# Editing a minibinder against a DUF3577 domain-containing protein

The target was a DUF3577 domain-containing protein from Pseudomonadota.

Target sequence: MSNEIKYFDLHTTGIGYLNRIREVAPRKGNPFIATTIAALHGASDAVEYSYIDCNVVGTEATKLVRRCMEAVEAGKKVLVSFRIGDIWADSFTYDKGEKKGQSGASLKGRLLFIGWIKVDGETVYEAKPKDADADTPRNTDADSQQDAA

Starting binder: RTYAEFLRELSPEQRREFERLFRQLKEAERDHEAEADALYAEIDREFGRFITLNELQRFVKNQ

A model of the two together, with the target as the first chain:
């Protein structure tokens, strides 16, 4: 039995738009920030989205997401490079409507790190090289990626 | 803009579809978190050209 606790890294990296930034006050534990990330995938001329509902973890990521709240509420497009940990499916059965009785799922994760932030195509934050890792998506011209949203 | 103003921007068919999904979302938001999250995603896929997720969430809270 180890005297040192080590954690496995199940990480997903990519870029996506921040949405639904909100503070959550759970009955047990400390308040945290939650956000829905519309993560981009597929071909650049046929972009698809996966929606990952994240709890924001860590002091720096929390500050960054909180700073984006005004821009998102104003309808601006906030694109980030992200590292999400521990992705899981939260399954359910539709309770009403045309899909009643059918199975569905939402993706959940922990937003661990933001490498850069663009607001309406303009870079407003970039992590220092020492803080960014090799998996951080490169900061490219956001105009081409904003066409999808 | 208000919810009513937003609905006027949709075609009659789009309005019926949106209102159906919106009703389901409001009910799920109260006690079915995973279903609500999935409905937010579905509405964004279909109506994201007309409404952002943040505005949608604001309408859910206010209606």
């Amino acid at each position: 039995m180890s005297n040192e606790i080590k954690y496995f890294d199940l990480h997903t990296t990519g870029i996506g738009y921040l949405n639904r930034i909100r503070e959550v006050a759970p009955r047990k534990g400390n308040p945290f920030i939650a956000t829905t990330i519309a993560a981009l995938h597929g071909a650049s001329d046929a972009v698809e989205y996966s929606y990952i509902d994240c709890n924001v973890v860590g002091t720096e990521a929390t500050k960054l997401v909180r700073r984006c709240m005004e821009a998102v509420e104003a309808g601006k497009k906030v694109l980030v490079s992200f590292r999400i940990g521990d992705i899981w499916a939260d399954s359910f059965t539709y309770d009403k409507g045309e899909k009643k009785g059918q199975s569905g799922a939402s993706l959940k994760g922990r937003l661990l790190f933001i490498g850069w932030i663009k607001v309406d195509g303009e870079t407003v934050y970039e992590a220092k090289p020492k803080d960014a890792d090799a998996d951080t998506p490169r900061n490219t011209d956001a105009d081409s990626q904003q066409d999808a949203a | 803009r208000t919810y009513a103003e937003f609905l006027r921007e949709l075609s009659p068919e789009q309005r019926r579809e949106f209102e159906r999904l919106f009703r389901q979302l409001k009910e799920a938001e109260r006690d079915h978190e995973a279903e609500a999250d999935a409905l937010y995603a579905e509405i964004d896929r279909e109506f994201g050209r007309f409404i952002t997720l943040n505005e949608l969430q604001r309408f859910v809270k206010n209606q």

All structures and binding effects here came from computation, and none was measured.

## Variant 1

With p.Arg20Tyr, p.Asp37Trp and p.Leu53Val, the binder's predicted hold on the target loosened sharply. The variant could not be placed reliably. In helix 3, Asp37 had formed salt bridges with target Arg20 and Lys108, and tryptophan may have been too bulky there. Valine also offered less reach toward target Asn19 and Tyr51. The starting design remained the reference.

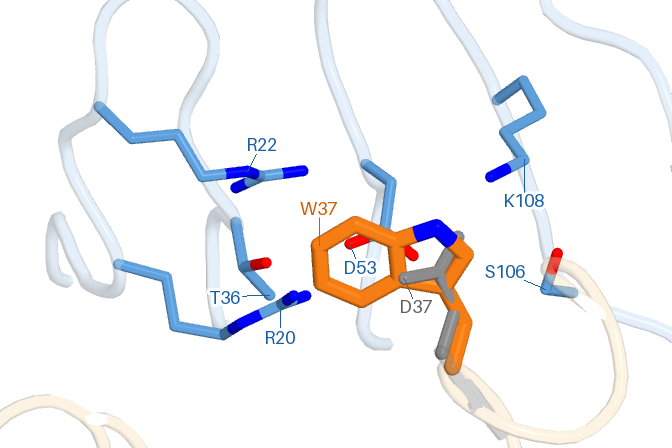
p.Asp37Trp overlaid on the earlier pose near target Arg20, Asp53 and Lys108, with the old side chain gray, the new one orange and target residues blue. Here and below, any dashes link polar atoms that lie close in one sampled model; the discussion ignores those that don't recur across predictions.

## Variant 2

The variant carrying p.Arg30Glu, p.Asp44Met and p.Gln57Tyr was predicted to bind more strongly and became the reference. Met44 gave up aspartate's hydrogen bond to target Tyr51 but stayed against it, a reasonable setting for a nonpolar chain. In helix 4, Tyr57 offered target Arg20 an aromatic face. Loop position 30 made no lasting contact either way. The pose also shifted, further blurring the credit.

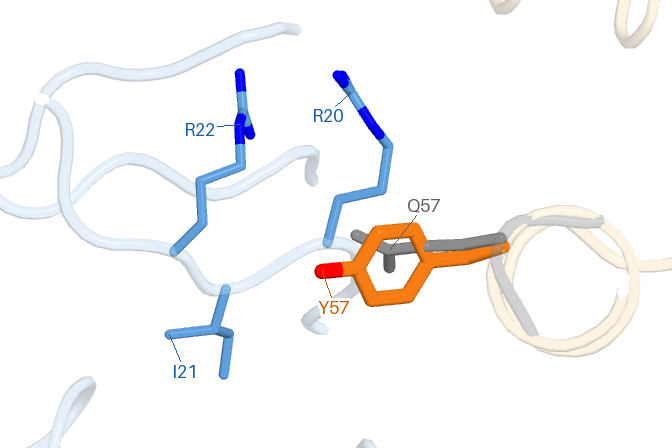
p.Gln57Tyr near target Arg20, Ile21 and Arg22, with the old binder overlaid on the new pose.

## Variant 3

When p.Glu27Tyr, p.Ala34Pro and p.Leu53Phe were introduced, predicted binding improved, and all three were carried forward. Tyr27 in helix 2 reached target Gly97, where glutamate had lacked a steady partner. Phe53 kept leucine's contacts with target Asn19, Thr36 and Tyr51 and added Arg20, suggesting that the ring filled this patch better. Pro34 only grazed the target, but sat at the start of helix 3, where proline is often comfortable.

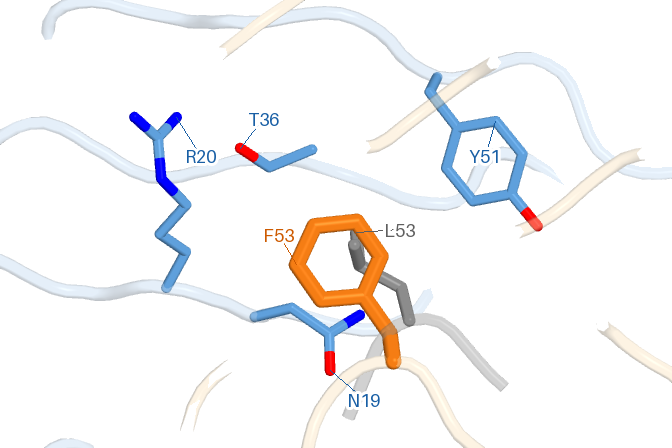
p.Leu53Phe among target Asn19, Arg20, Thr36 and Tyr51.

## Variant 4

With p.Tyr40Lys and p.Tyr57Ile, the modelled hold weakened greatly, and no dependable pose emerged. Both tyrosines had rested against target Arg20. Lysine at position 40 would bring a positive charge toward that arginine, a plausible source of repulsion, although the edits were not tested separately.

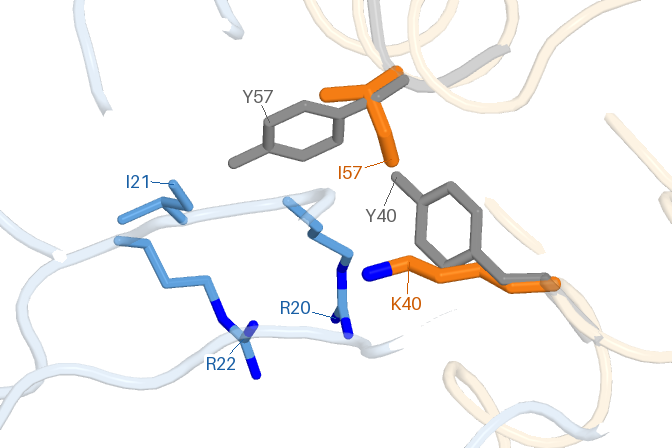
p.Tyr57Ile and p.Tyr40Lys overlaid on the earlier pose near target Arg20, Ile21 and Arg22.

## Variant 5

The p.Ala36Tyr, p.Tyr40Ile and p.Arg58Tyr variant was predicted to bind far less strongly than the reference. Ile40 only brushed target Arg20, and Tyr36 came no closer to replacing the lost contact than alanine had. Tyr58 found no steady partner, while binder Glu29 lost its salt bridge to the same arginine. Tyr40 was thus a common suspect in this variant and the previous one.

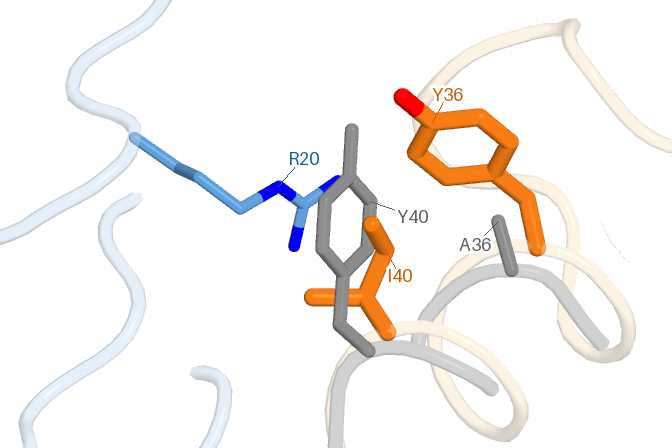
p.Tyr40Ile and p.Ala36Tyr beside target Arg20.

## Variant 6

Introducing p.Pro34Leu, p.Ala41Val and p.Asn54His weakened predicted binding. Leu34 sat more fully against target Asp90 and Phe92, and Val41 still met Tyr51. His54 kept the hydrogen bond to the backbone of target Val72 while leaning toward Gly75. These contacts did not explain the decline, though valine's lower preference for helices might have contributed.

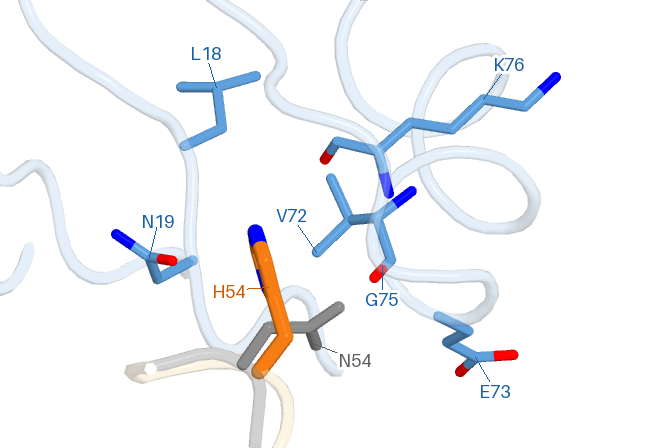
p.Asn54His near target Asn19, Val72, Glu73 and Gly75.

## Variant 7

With p.Glu33Ser alone, the predicted hold tightened, giving a new reference. Glutamate at this loop position had no steady contact, and serine only skimmed target Lys108. Nearby, binder His32 settled against target Val24 and binder Asp37 regained a salt bridge with Arg22, although binder Asn54 lost its hydrogen bond. The benefit was probably indirect, with a small residue letting the loop sit better.

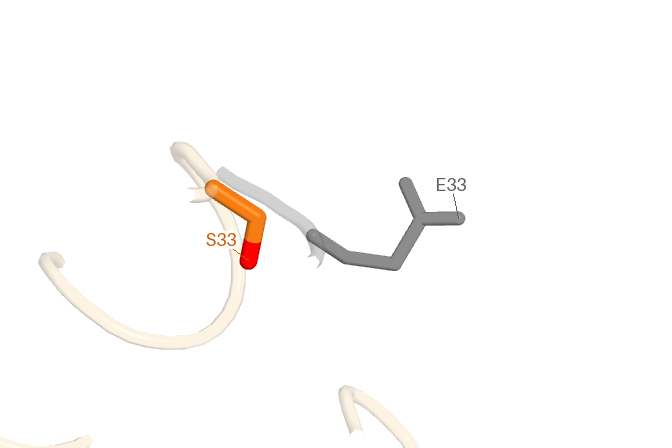
p.Glu33Ser, with no target residue close enough to be drawn.

## Variant 8

The variant with p.Ala38Leu, p.Phe53Gly and p.Asn54Ser was computed to bind much more weakly, and its placement was uncertain. Glycine removed the ring that had covered target Asn19, Arg20, Thr36 and Tyr51, and may have destabilized helix 4. Leucine could also have crowded target Phe92, where alanine had fitted. Binder Asn54 had made only glancing contacts.

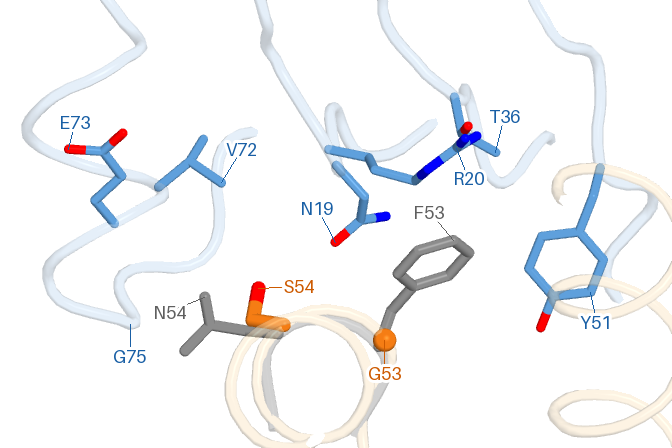
p.Phe53Gly and p.Asn54Ser overlaid on the earlier pose near target Asn19, Arg20, Tyr51 and Val72.

## Variant 9

When p.His32Pro, p.Ala41Gly and p.Glu42Ser were introduced, predicted binding fell steeply. Pro32 lost histidine's hydrogen bond to target Arg22 and its contact with Val24. In helix 3, Gly41 hardly reached target Tyr51, and Ser42 could not keep the salt bridge to Lys99. Each edit removed something, so the cost could not be assigned to one.

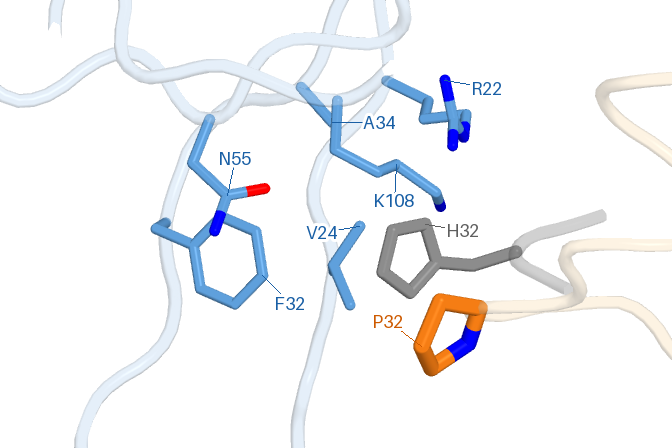
p.His32Pro near target Arg22, Val24, Phe32 and Lys108.

## Variant 10

With p.Gln24Ile, p.Ala38Val and p.Glu42Asp, the expected hold became much looser. Gln24 in helix 2 had hydrogen-bonded to the backbone of target Lys96, Glu98 and Lys99, which isoleucine's side chain cannot do. The pose shifted, and binder Arg23 and Tyr27 lost that loop too. Val38 added contacts with target Gly104 and Ala105, and Asp42 traded the Lys99 salt bridge for a hydrogen bond to Tyr94, apparently without compensating.

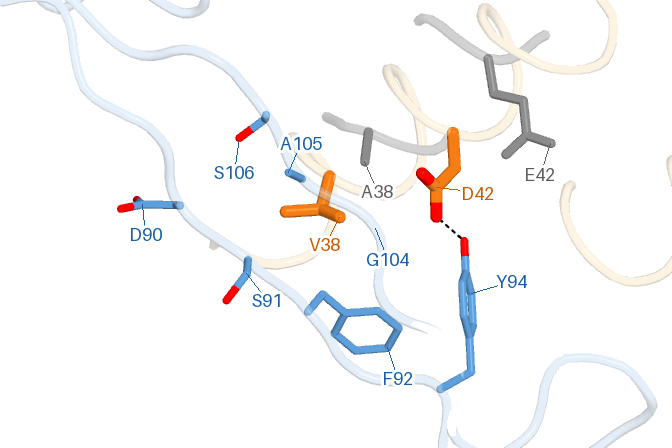
p.Ala38Val and p.Glu42Asp near target Phe92, Tyr94, Gly104 and Ala105.

## Variant 11

The p.Glu35His and p.Tyr57His variant was predicted to bind less strongly than the reference. His35 stayed against target Phe92 and Tyr94 and removed a like-charge pairing with Asp95, while His57 still met target Arg20. Neither change looked harmful locally. However, binder His32 and Pro34 lost contacts, hinting that the loop and the start of helix 3 sat less snugly.

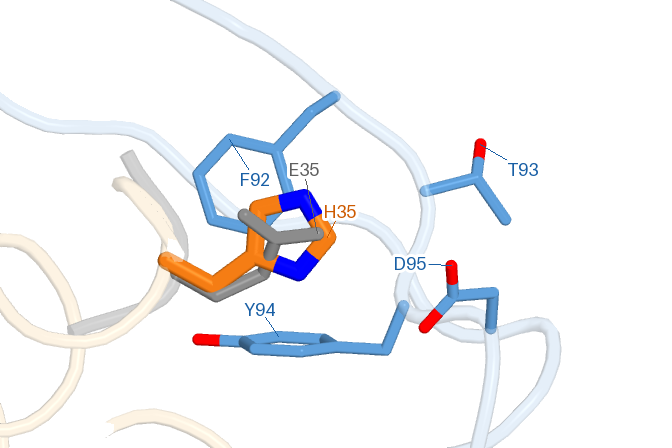
p.Glu35His beside target Phe92, Thr93, Tyr94 and Asp95.

## Variant 12

Adding p.His32Trp and p.Asp37Ser improved predicted binding, and the variant became the reference. Trp32 left histidine's partners to spread across target Phe32, Ala34, Asp53, Cys54, Asn55 and Lys108, with a backbone hydrogen bond to that lysine. Ser37 surrendered aspartate's salt bridges but replaced a like-charge encounter with target Asp53 by a hydrogen bond. The smaller, neutral residue may have made room for the large ring, though neither edit was tried alone.

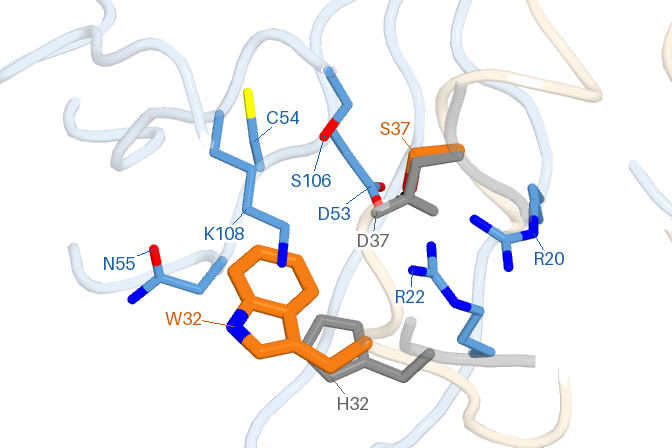
p.His32Trp and p.Asp37Ser near target Arg22, Asp53, Asn55 and Lys108.

## Variant 13

With p.Arg20His, p.Glu42Phe and p.Phe53Tyr, the predicted hold slackened severely, leaving no trustworthy pose. Binder Arg20 had lain against target Glu98, and phenylalanine at position 42 could not form the salt bridge to target Lys99. Tyrosine's added hydroxyl might also have fitted poorly beside target Thr36 and Tyr51.

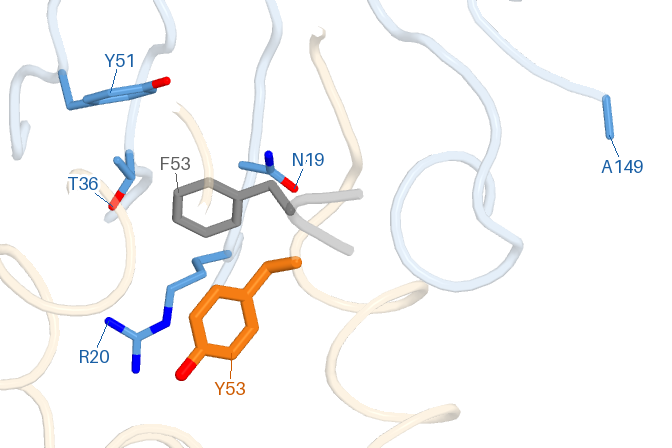
p.Phe53Tyr among target Asn19, Arg20, Thr36, Tyr51 and Ala149.

## Variant 14

The p.Ala41Pro variant was predicted to bind far more weakly than the reference. Proline still touched target Tyr51, but in the middle of helix 3 it would break the backbone hydrogen-bond pattern. Distortion seemed a likely cause, since distant contacts made by binder Gln24, Tyr27 and Asp31 were lost. New salt bridges elsewhere did not offset this.

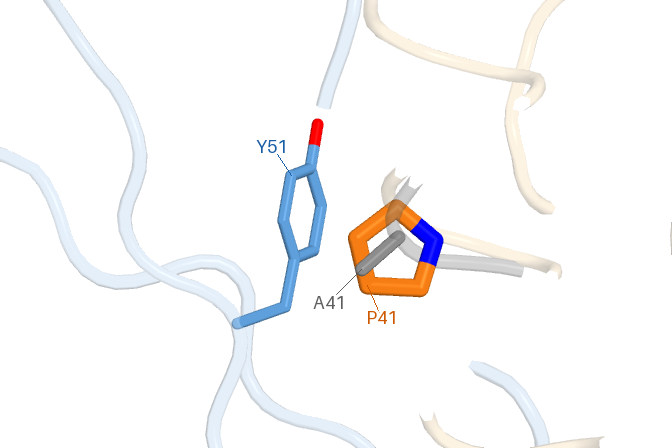
p.Ala41Pro beside target Tyr51.

## Variant 15

When p.Asp31Gln was introduced, modelled binding was greatly weakened. Asp31 had rested against target Val24 and hydrogen-bonded through its backbone to Arg22, whereas glutamine kept neither contact. Binder Arg23 and Gln24 also lost their links to target Glu98. The short aspartate may have supported a loop shape that positioned helix 2.

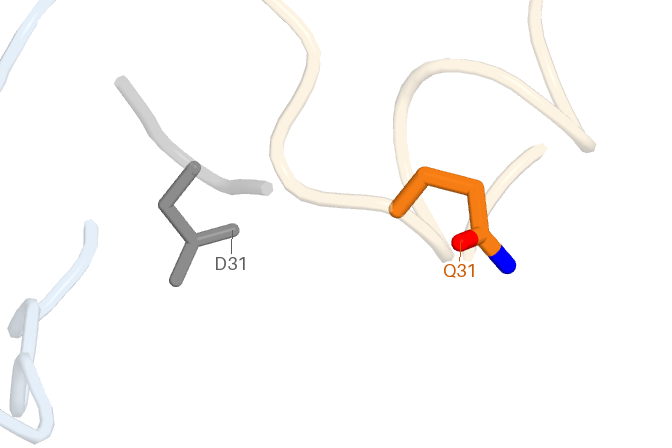
p.Asp31Gln, with the old binder overlaid on the new pose and no target residue close enough to be drawn.

## Variant 16

With p.Met44Ile and p.Tyr57Val, the predicted hold was essentially unchanged, and the reference was kept. Ile44 still lay against target Tyr51, now joined by binder Arg45, and Val57 still met target Arg20. Both positions seemed to accept branched nonpolar side chains. In hindsight, this pointed further toward p.Tyr40Lys as the costly edit in variant 4.

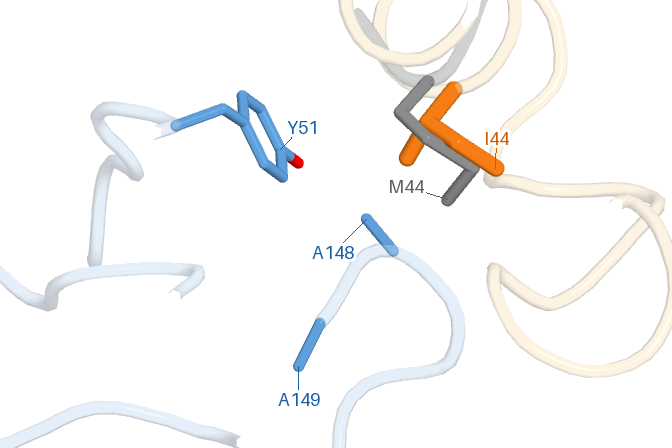
p.Met44Ile near target Tyr51, Ala148 and Ala149.

## Variant 17

The variant combining p.Gln24Arg, p.Asp31Gln and p.Phe53His was predicted to bind much less strongly. Arg24 lost glutamine's hydrogen bonds to the target backbone and only brushed Tyr94 and Lys99. Gln31 again lacked a lasting contact, while His53 kept all of phenylalanine's partners. Because p.Asp31Gln had been very costly alone, little could be concluded about the other edits.

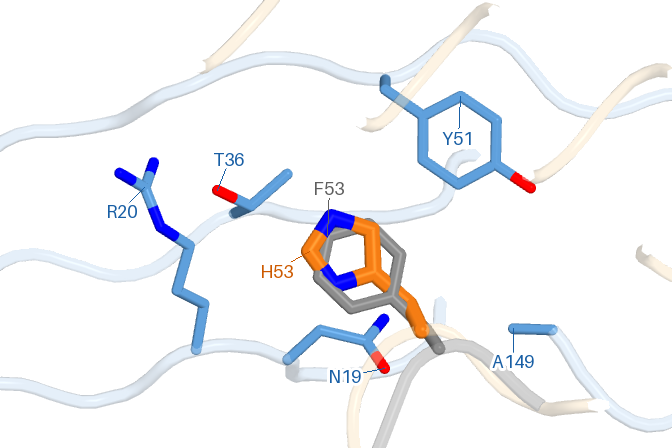
p.Phe53His among target Asn19, Arg20, Thr36, Tyr51 and Ala149.

## Variant 18

Introducing p.Gln24Asp reduced predicted binding sharply. Aspartate kept none of glutamine's contacts with target Tyr94 or the loop from Lys96 to Lys99. The pose shifted, and binder Arg23 and Tyr27 also let go of that loop. Together with the isoleucine and arginine variants, this suggested a need for glutamine's particular reach and its neutral amide, which both donates and accepts hydrogen bonds.

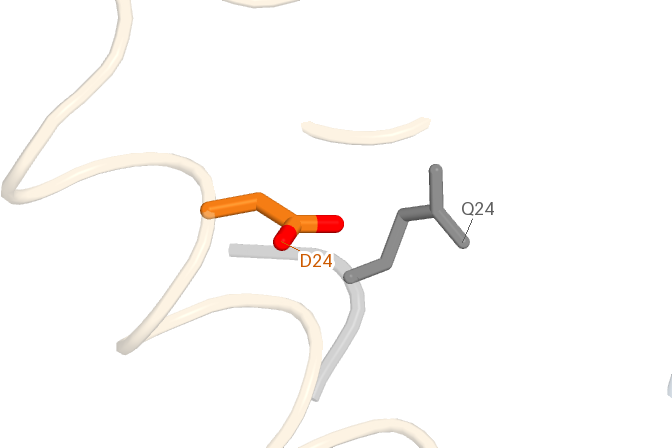
p.Gln24Asp, with the old binder overlaid on the new pose and no target residue close enough to be drawn.

## What this target wants from a binder

Variant 12 was the best design overall, with a confidently modelled interface and much stronger predicted binding than the start. It carried p.Glu27Tyr, p.Arg30Glu, p.His32Trp, p.Glu33Ser, p.Ala34Pro, p.Asp37Ser, p.Asp44Met, p.Leu53Phe and p.Gln57Tyr.

Final binder: RTYAEFLRELSPEQRREFERLFRQLKYAEEDWSPEASALYAEIMREFGRFITFNELYRFVKNQ

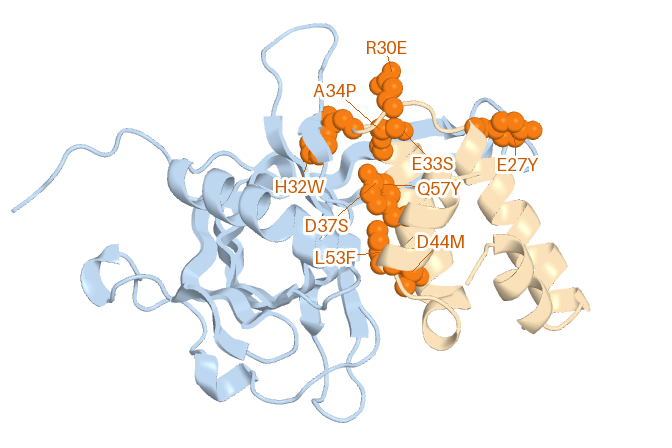
The final complex, with the target pale blue, the binder pale orange and side chains that differ from the start as orange spheres.

In helix 2, the predictions favored Gln24 for hydrogen bonding to the backbone of the target's Lys96 to Lys99 loop, flanked by Tyr27 and by Arg23 paired with target Glu98. In the binder's own loop, they favored Asp31, a large aromatic at 32 and serine at 33.

Along helix 3, the favored pattern was a small, neutral hydrogen-bonding residue at 37 facing target Asp53, alanines at 38 and 41 against target Phe92 and Tyr51, Tyr40 against target Arg20, and Glu42 paired with target Lys99. In helix 4, it was Phe53 covering target Asn19, Arg20, Thr36 and Tyr51. Binder positions 44 and 57 appeared more forgiving of nonpolar alternatives. Most of these preferences were inferred from combined edits.

The firmest predicted warnings came from single edits: avoid aspartate at 24, glutamine at 31 and proline at 41. More tentatively, the predictions discouraged replacing Tyr40, removing the charge at 42, or shrinking the side chain at 53.